Interviewer: The target is procollagen-proline 4-dioxygenase from Pentapetalae.

Target sequence: MATKVRVFLYRGFLSEEECDHLISLRKETTEVYSVDADGKTQLDPVVAGIEEKVSAWTFLPGENGGSIKVRSYTSEKSGKKLDYFGEEPSSVLHESLLATVVLYLSNTTQGGELLFPNSEMKPKNSCLEGGNILRPVKGNAILFFTRLLNASLDGKSTHLRCPVVKGELLVATKLIYAKKQARIEESGECSDEDENCGRWAKLGECKKNPVYMIGSPDYYGTCRKSCNAC

Starting minibinder: MEKKKISLRFVLKAMIYFINEHPDEKYKEVKEKLEELEKEAKKAKSEETLDEIIKKLREVLEEADKDSPYDEVLDHIVFNVQMYLDITQ

This is the structural model for those sequences.
Amino acid sequence: MATKVRVFLYRGFLSEEECDHLISLRKETTEVYSVDADGKTQLDPVVAGIEEKVSAWTFLPGENGGSIKVRSYTSEKSGKKLDYFGEEPSSVLHESLLATVVLYLSNTTQGGELLFPNSEMKPKNSCLEGGNILRPVKGNAILFFTRLLNASLDGKSTHLRCPVVKGELLVATKLIYAKKQARIEESGECSDEDENCGRWAKLGECKKNPVYMIGSPDYYGTCRKSCNAC
Amino acid sequence: MEKKKISLRFVLKAMIYFINEHPDEKYKEVKEKLEELEKEAKKAKSEETLDEIIKKLREVLEEADKDSPYDEVLDHIVFNVQMYLDITQ
């Protein structure tokens, strides 16, 4: 009987400096794009190095992955219900989503564990039980697959993040798809994520609040289409 | 052909590197087979040659899969590389 979910742990995958760098990008409003010798845009040398390490560890092509996104969870934002890393269920359950990489950028004082409730018929949604619970440790990385080799959804890969009780959980996530992804700025990412985007753009928010509206190398903007950013 | 060659060589080198980070005599045969495939990929001049190398890689993975339930290093390599092959080939 196959009872194991495909979860891979890499202890110390990121250095403290790499973790702090990713955290700092979330707080910075100015981004530096570098251009390599061939004139192609490079988002950030440290981020590019992290992306390369992810590809080397997962053996999956970088072009199949979306951009790295940094997320923050606190006791105020987590609430009591469990939820999972990544985007809304529609993006997580999108037909081509293959795997998720979670990069832990901070330690929590208490809470924030990753739980796989279906992996061994353990009690569901129990952050009080041991077993398939993984604690956030700064610098560690987790890889788990949402699909089996036969491309069907793996119900055992259902996962939940336990509520953060004390401290702040900072993670970076990278979603890896079965299809090659266009460059961040080119295709299915040219959309507005809020019904107010058109109104906000007319009010000048694209210039007043460019990171939120248009985005940055490390943050996908909410209103990229309305701001003509794609 | 150039992208396929670069991608295949990257994966072969990554597997060899990963094995070298977990040194054990039991990986000697798998490592030697992967090193041979990487050398063949380096010299490959046609897509048909690359496809033959991929076929041989699948055979190496099938052999390693016999021990993957009992070995975390082989389990990681076999599952992830089969996934790579499935999405790229």

Designer: All structures and binding effects here are computed rather than measured, so they may be mistaken.

Interviewer: Would A to V at binder position 14 tighten or loosen the grip on the target?

Designer: Loosen it greatly, the predictions say. In helix 1, alanine rests against target A56 and F59. With valine, no reliable bound arrangement emerges, suggesting there is little room for a branched side chain.

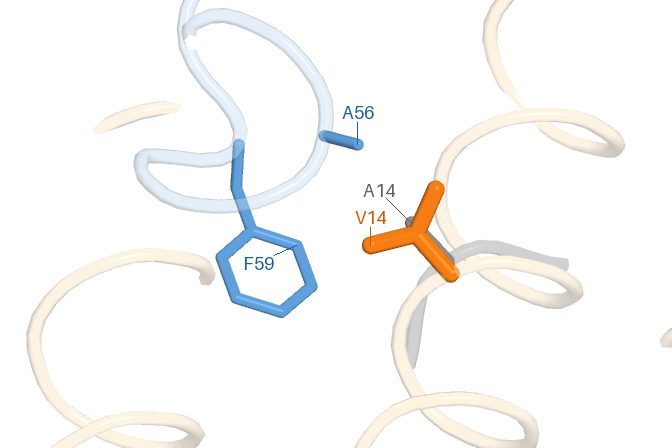
A to V at position 14, with the old side chain gray, the new one orange, and target A56 and F59 blue. Each close-up shows one of several predicted models, with close polar atoms joined by dashes; the discussion ignores those that don't recur across predictions.

Interviewer: Say what H to F at position 76 does to the interaction.

Designer: Nothing notable; the predicted interaction holds, and the starting design stays the current lead. This helix 4 histidine touches target F8, W57 and F59 and hydrogen-bonds to the W57 backbone. Phenylalanine loses the bond but keeps the packing and adds target L143, which may compensate.

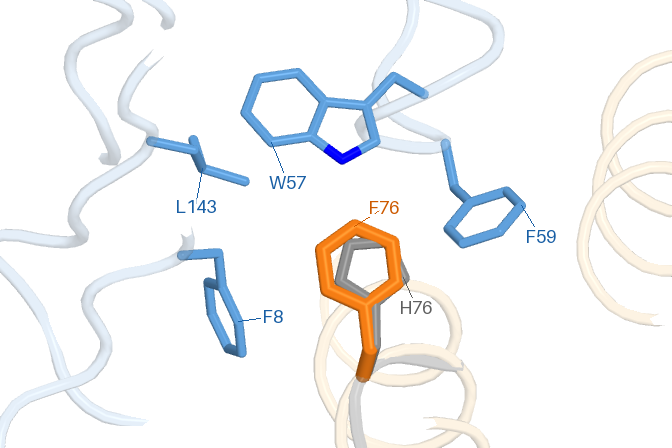
H to F at position 76, old binder overlaid on the new pose, with target F8, W57, F59 and L143.

Interviewer: What does V to L at position 11 do to binding?

Designer: It strengthens predicted binding, and this variant becomes the current lead. From helix 1, valine only grazes target F59, whereas the longer leucine settles against it, probably burying more of the ring. Binder Y84 also gains target L60, and binder I87 gains target P61.

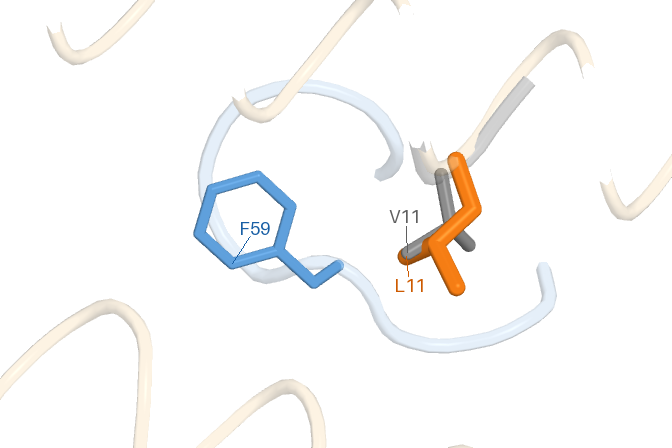
V to L at position 11, with target F59.

Interviewer: Would H to Y at position 76, with Y to F at position 84, tighten or loosen the grip?

Designer: Loosen it sharply in the prediction, leaving no dependable pose. In the current lead, binder H76 bonds to the target W57 backbone, while Y84, also in helix 4, covers target F59, L60 and P61. Neither substitution appears alone, so the blame cannot be assigned.

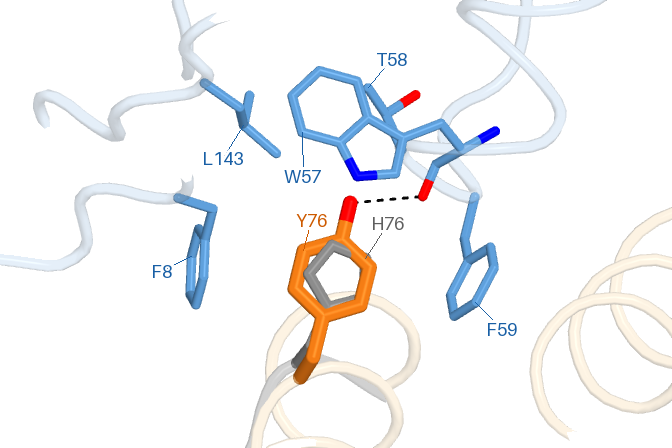
H to Y at position 76, with target F8, W57, T58, F59 and L143.

Interviewer: Say what T to M at position 88 does to the interaction.

Designer: It loosens the modelled interaction. Threonine, in the tail after helix 4, just brushes target P61. Methionine reaches target L60, P61, N64 and L98, but binder Y84 loses L60 and binder I87 loses P61. The long side chain may compete with its neighbours for the same surface.

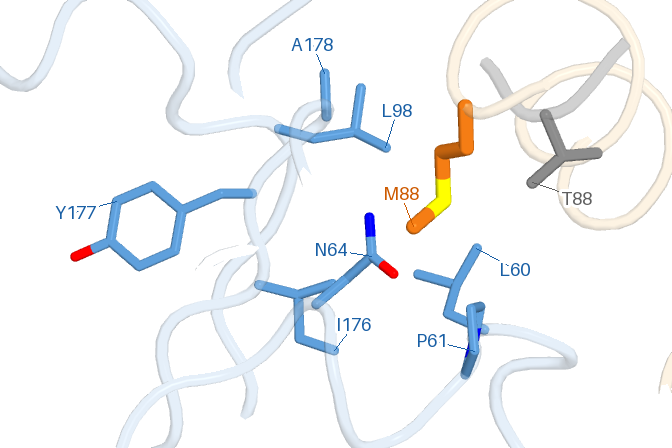
T to M at position 88, old binder overlaid on the new pose, with target L60, P61, N64 and L98.

Interviewer: What does Y to H at position 84 do to binding?

Designer: It strengthens computed binding greatly and joins L11 in the current lead. Histidine gives up tyrosine's contact with target L60, keeps F59 and P61, and hydrogen-bonds to the F59 backbone. Its compact ring seems to place a polar nitrogen just where that backbone can use it. Binder F10 also gains target E52, and binder T88 settles onto target P61.

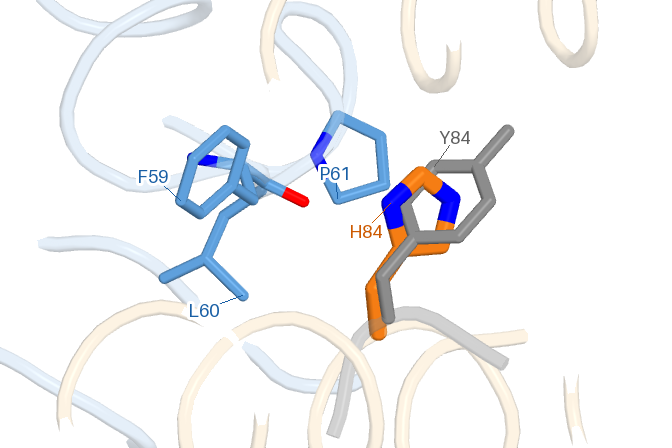
Y to H at position 84, with target F59, L60 and P61.

Interviewer: Would H to W at position 84 tighten or loosen the grip?

Designer: Loosen it a great deal, as modelled. The backbone bond disappears, tryptophan only skims target F59 and L60, and the binder shifts, its T88 leaving target P61. The double ring is probably too bulky to sit as histidine does.

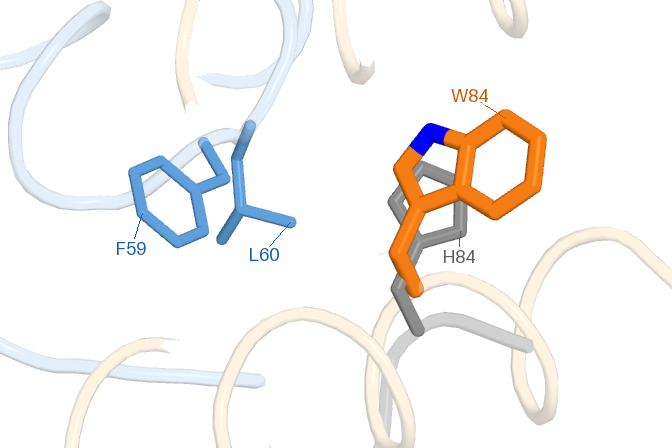
H to W at position 84, old binder overlaid on the new pose, with target F59 and L60.

Interviewer: Say what I to R at position 6, with L to I at position 34, does to the interaction.

Designer: The pair tightens the predicted interaction, and both enter the current lead. These positions, in helices 1 and 2 respectively, make no lasting target contact before or after. Binder F18 gains target W57, but the contacts do not reveal why, or which substitution matters.

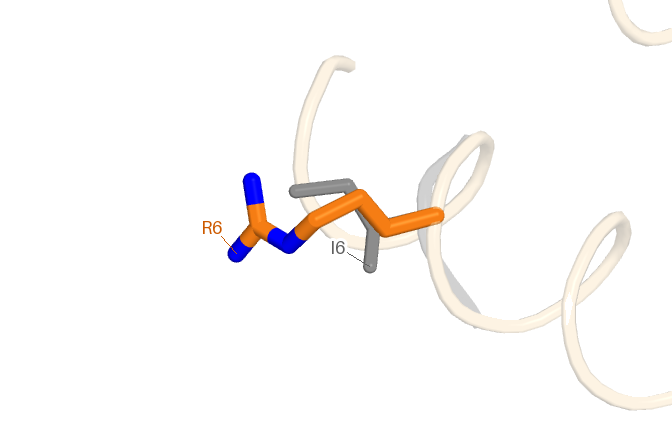
I to R at position 6, with no target residue near enough to draw.

Interviewer: What does T to S at position 88 do to binding?

Designer: It is expected to weaken binding. Threonine now lies against target P61, which serine, lacking the methyl group, hardly reaches. Among other rearrangements, binder Q89 loses its backbone hydrogen bond with target A178. Since methionine also fares worse, threonine's size may suit this spot.

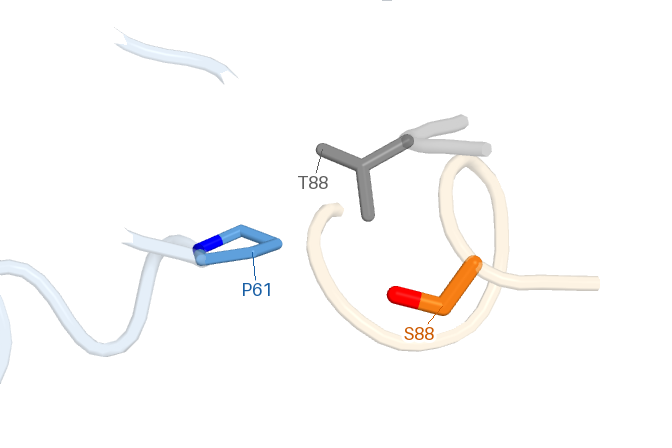
T to S at position 88, old binder overlaid on the new pose, with target P61.

Interviewer: Would D to L at position 75, with N to R at position 80, tighten or loosen the grip?

Designer: Loosen it severely, by prediction, with no trustworthy placement of the binder. In helix 4, D75 forms a salt bridge with target R6, and N80 nestles against target T58, F59 and F145. Leucine cannot pair with a charge, and arginine may crowd that patch; either or both could be responsible.

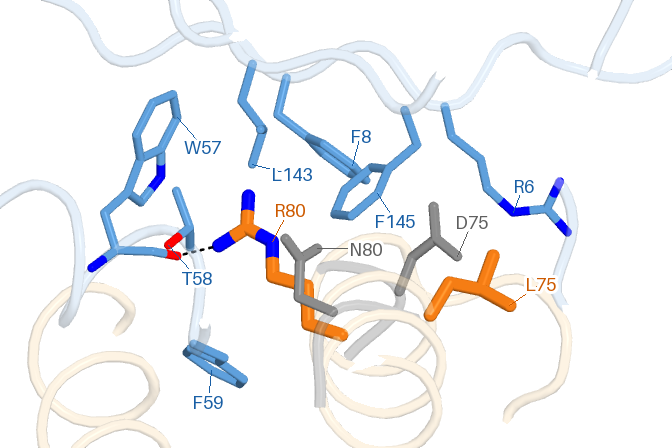
D to L at position 75 and N to R at position 80, with target R6, T58, F59 and F145.

Interviewer: Say what F to V at position 79 does to the interaction.

Designer: It loosens the computed interaction. This helix 4 ring spans target R6, F8, F145 and L149. Valine falls short of L149, and binder M83 loses target L148. Other contacts rearrange, apparently without making up for the smaller hydrophobic surface.

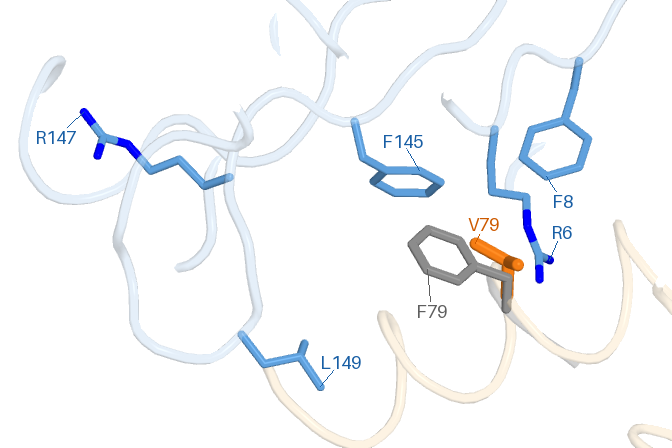
F to V at position 79, with target R6, F8, F145 and L149.

Interviewer: What does M to A at position 83 do to binding?

Designer: It weakens predicted binding. Methionine extends from helix 4 among target L98, F145, L148 and L149. Alanine keeps only F145, probably leaving that greasy patch underfilled, and the backbone bond from binder Q89 to target A178 also goes.

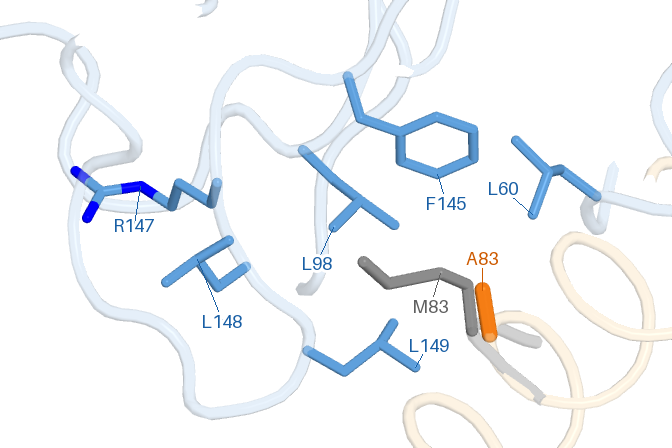
M to A at position 83, with target L98, F145, L148 and L149.

Interviewer: Would S to Y at position 68, with H to W at position 76, tighten or loosen the grip?

Designer: Loosen it greatly, in the model. Position 68, in helix 3, has no stable target contact either way. Tryptophan keeps target F8 and F59 and adds L143, but loses both the packing and the bond with W57. The binder shifts, and its E21 loses a hydrogen bond to target Y10. Crowding at 76 is plausible, though the tyrosine may contribute.

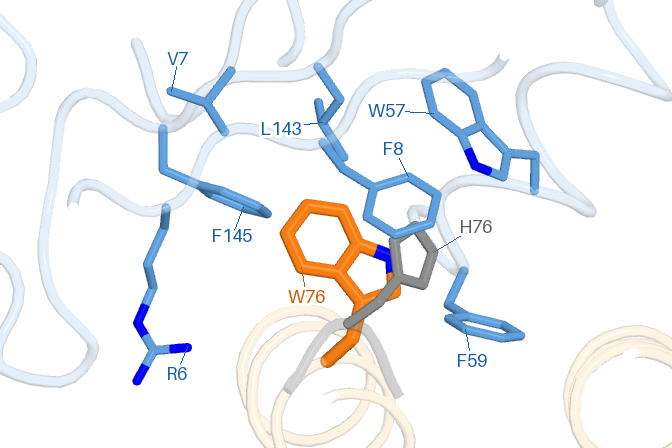
H to W at position 76, with target F8, W57, F59 and L143.

Interviewer: Say what F to D at position 79 does to the interaction.

Designer: It loosens the predicted interaction drastically. Aspartate trades all the ring's packing for a salt bridge with target K4, and binder D75 switches from target R6 to K4. Together with valine's milder loss, this suggests that hydrophobic coverage matters more here than an added charge pair.

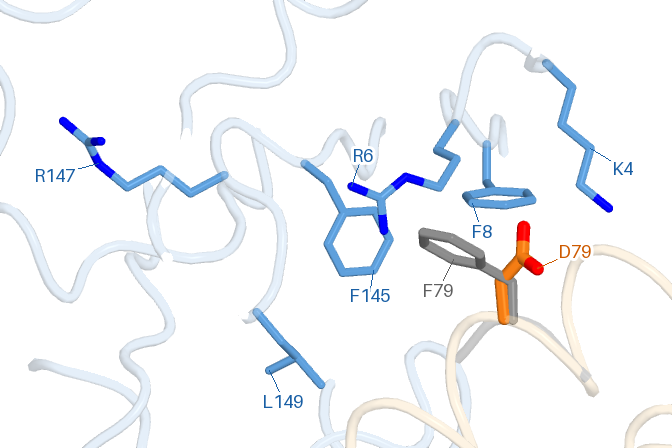
F to D at position 79, with target K4, R6, F8, F145 and L149.

Interviewer: What does E to F at position 21, with H to W at position 76, do to binding?

Designer: It weakens modelled binding greatly. In helix 1, phenylalanine gives up glutamate's hydrogen bond to target Y10 and finds no lasting contact. Tryptophan here keeps histidine's contacts, backbone bond included, and adds Y10, while binder F18 loses target W57. Both variants with W76 lose that F18 contact, which hints at crowding, but neither isolates the tryptophan.

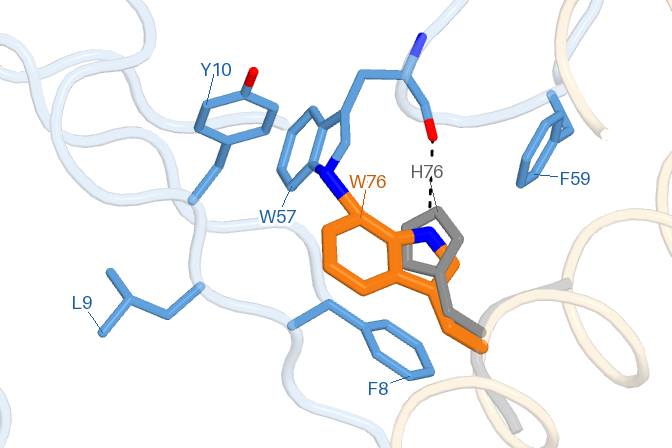
H to W at position 76, with target F8, Y10, W57 and F59.

Interviewer: Which design ranks best overall?

Designer: The one combining I to R at position 6, V to L at position 11, L to I at position 34 and Y to H at position 84. It is predicted to bind far better than the start, with a confidently modelled interface.

Its sequence: MEKKKRSLRFLLKAMIYFINEHPDEKYKEVKEKIEELEKEAKKAKSEETLDEIIKKLREVLEEADKDSPYDEVLDHIVFNVQMHLDITQ

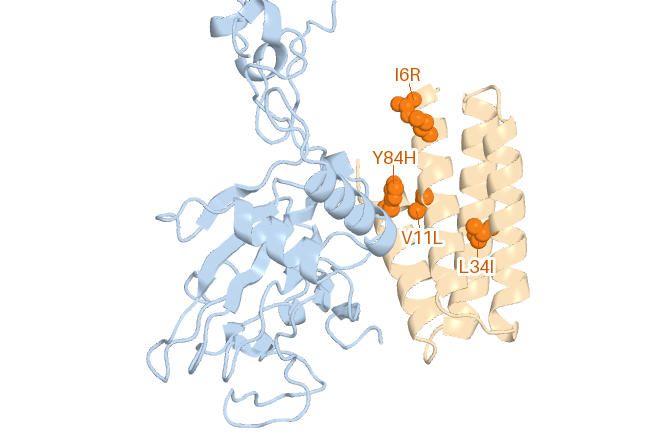
The whole final complex, target pale blue and binder pale orange, with side chains that differ from the start as orange spheres.

Interviewer: What does this target want from a binder?

Designer: The predictions favor surrounding target F59 from helices 1 and 4, with a leucine that reaches it at binder position 11, a small alanine at 14, and a histidine at 84 that bonds to its backbone. They favor large hydrophobic side chains, binder F79 and M83, over target F145 and L149, a modest ring such as histidine or phenylalanine at 76, and threonine at 88. Binder R6 and I34 help as a pair, and binder E21, D75 and N80 look worth keeping, though that evidence comes only from paired substitutions.

The predictions disfavor extra bulk at 14, tryptophan at 84, smaller side chains at 79 or 83, and a negative charge at 79. At 88, even a side chain that touches more of the target fares worse, so fit with the neighbours appears to count for more than reach alone.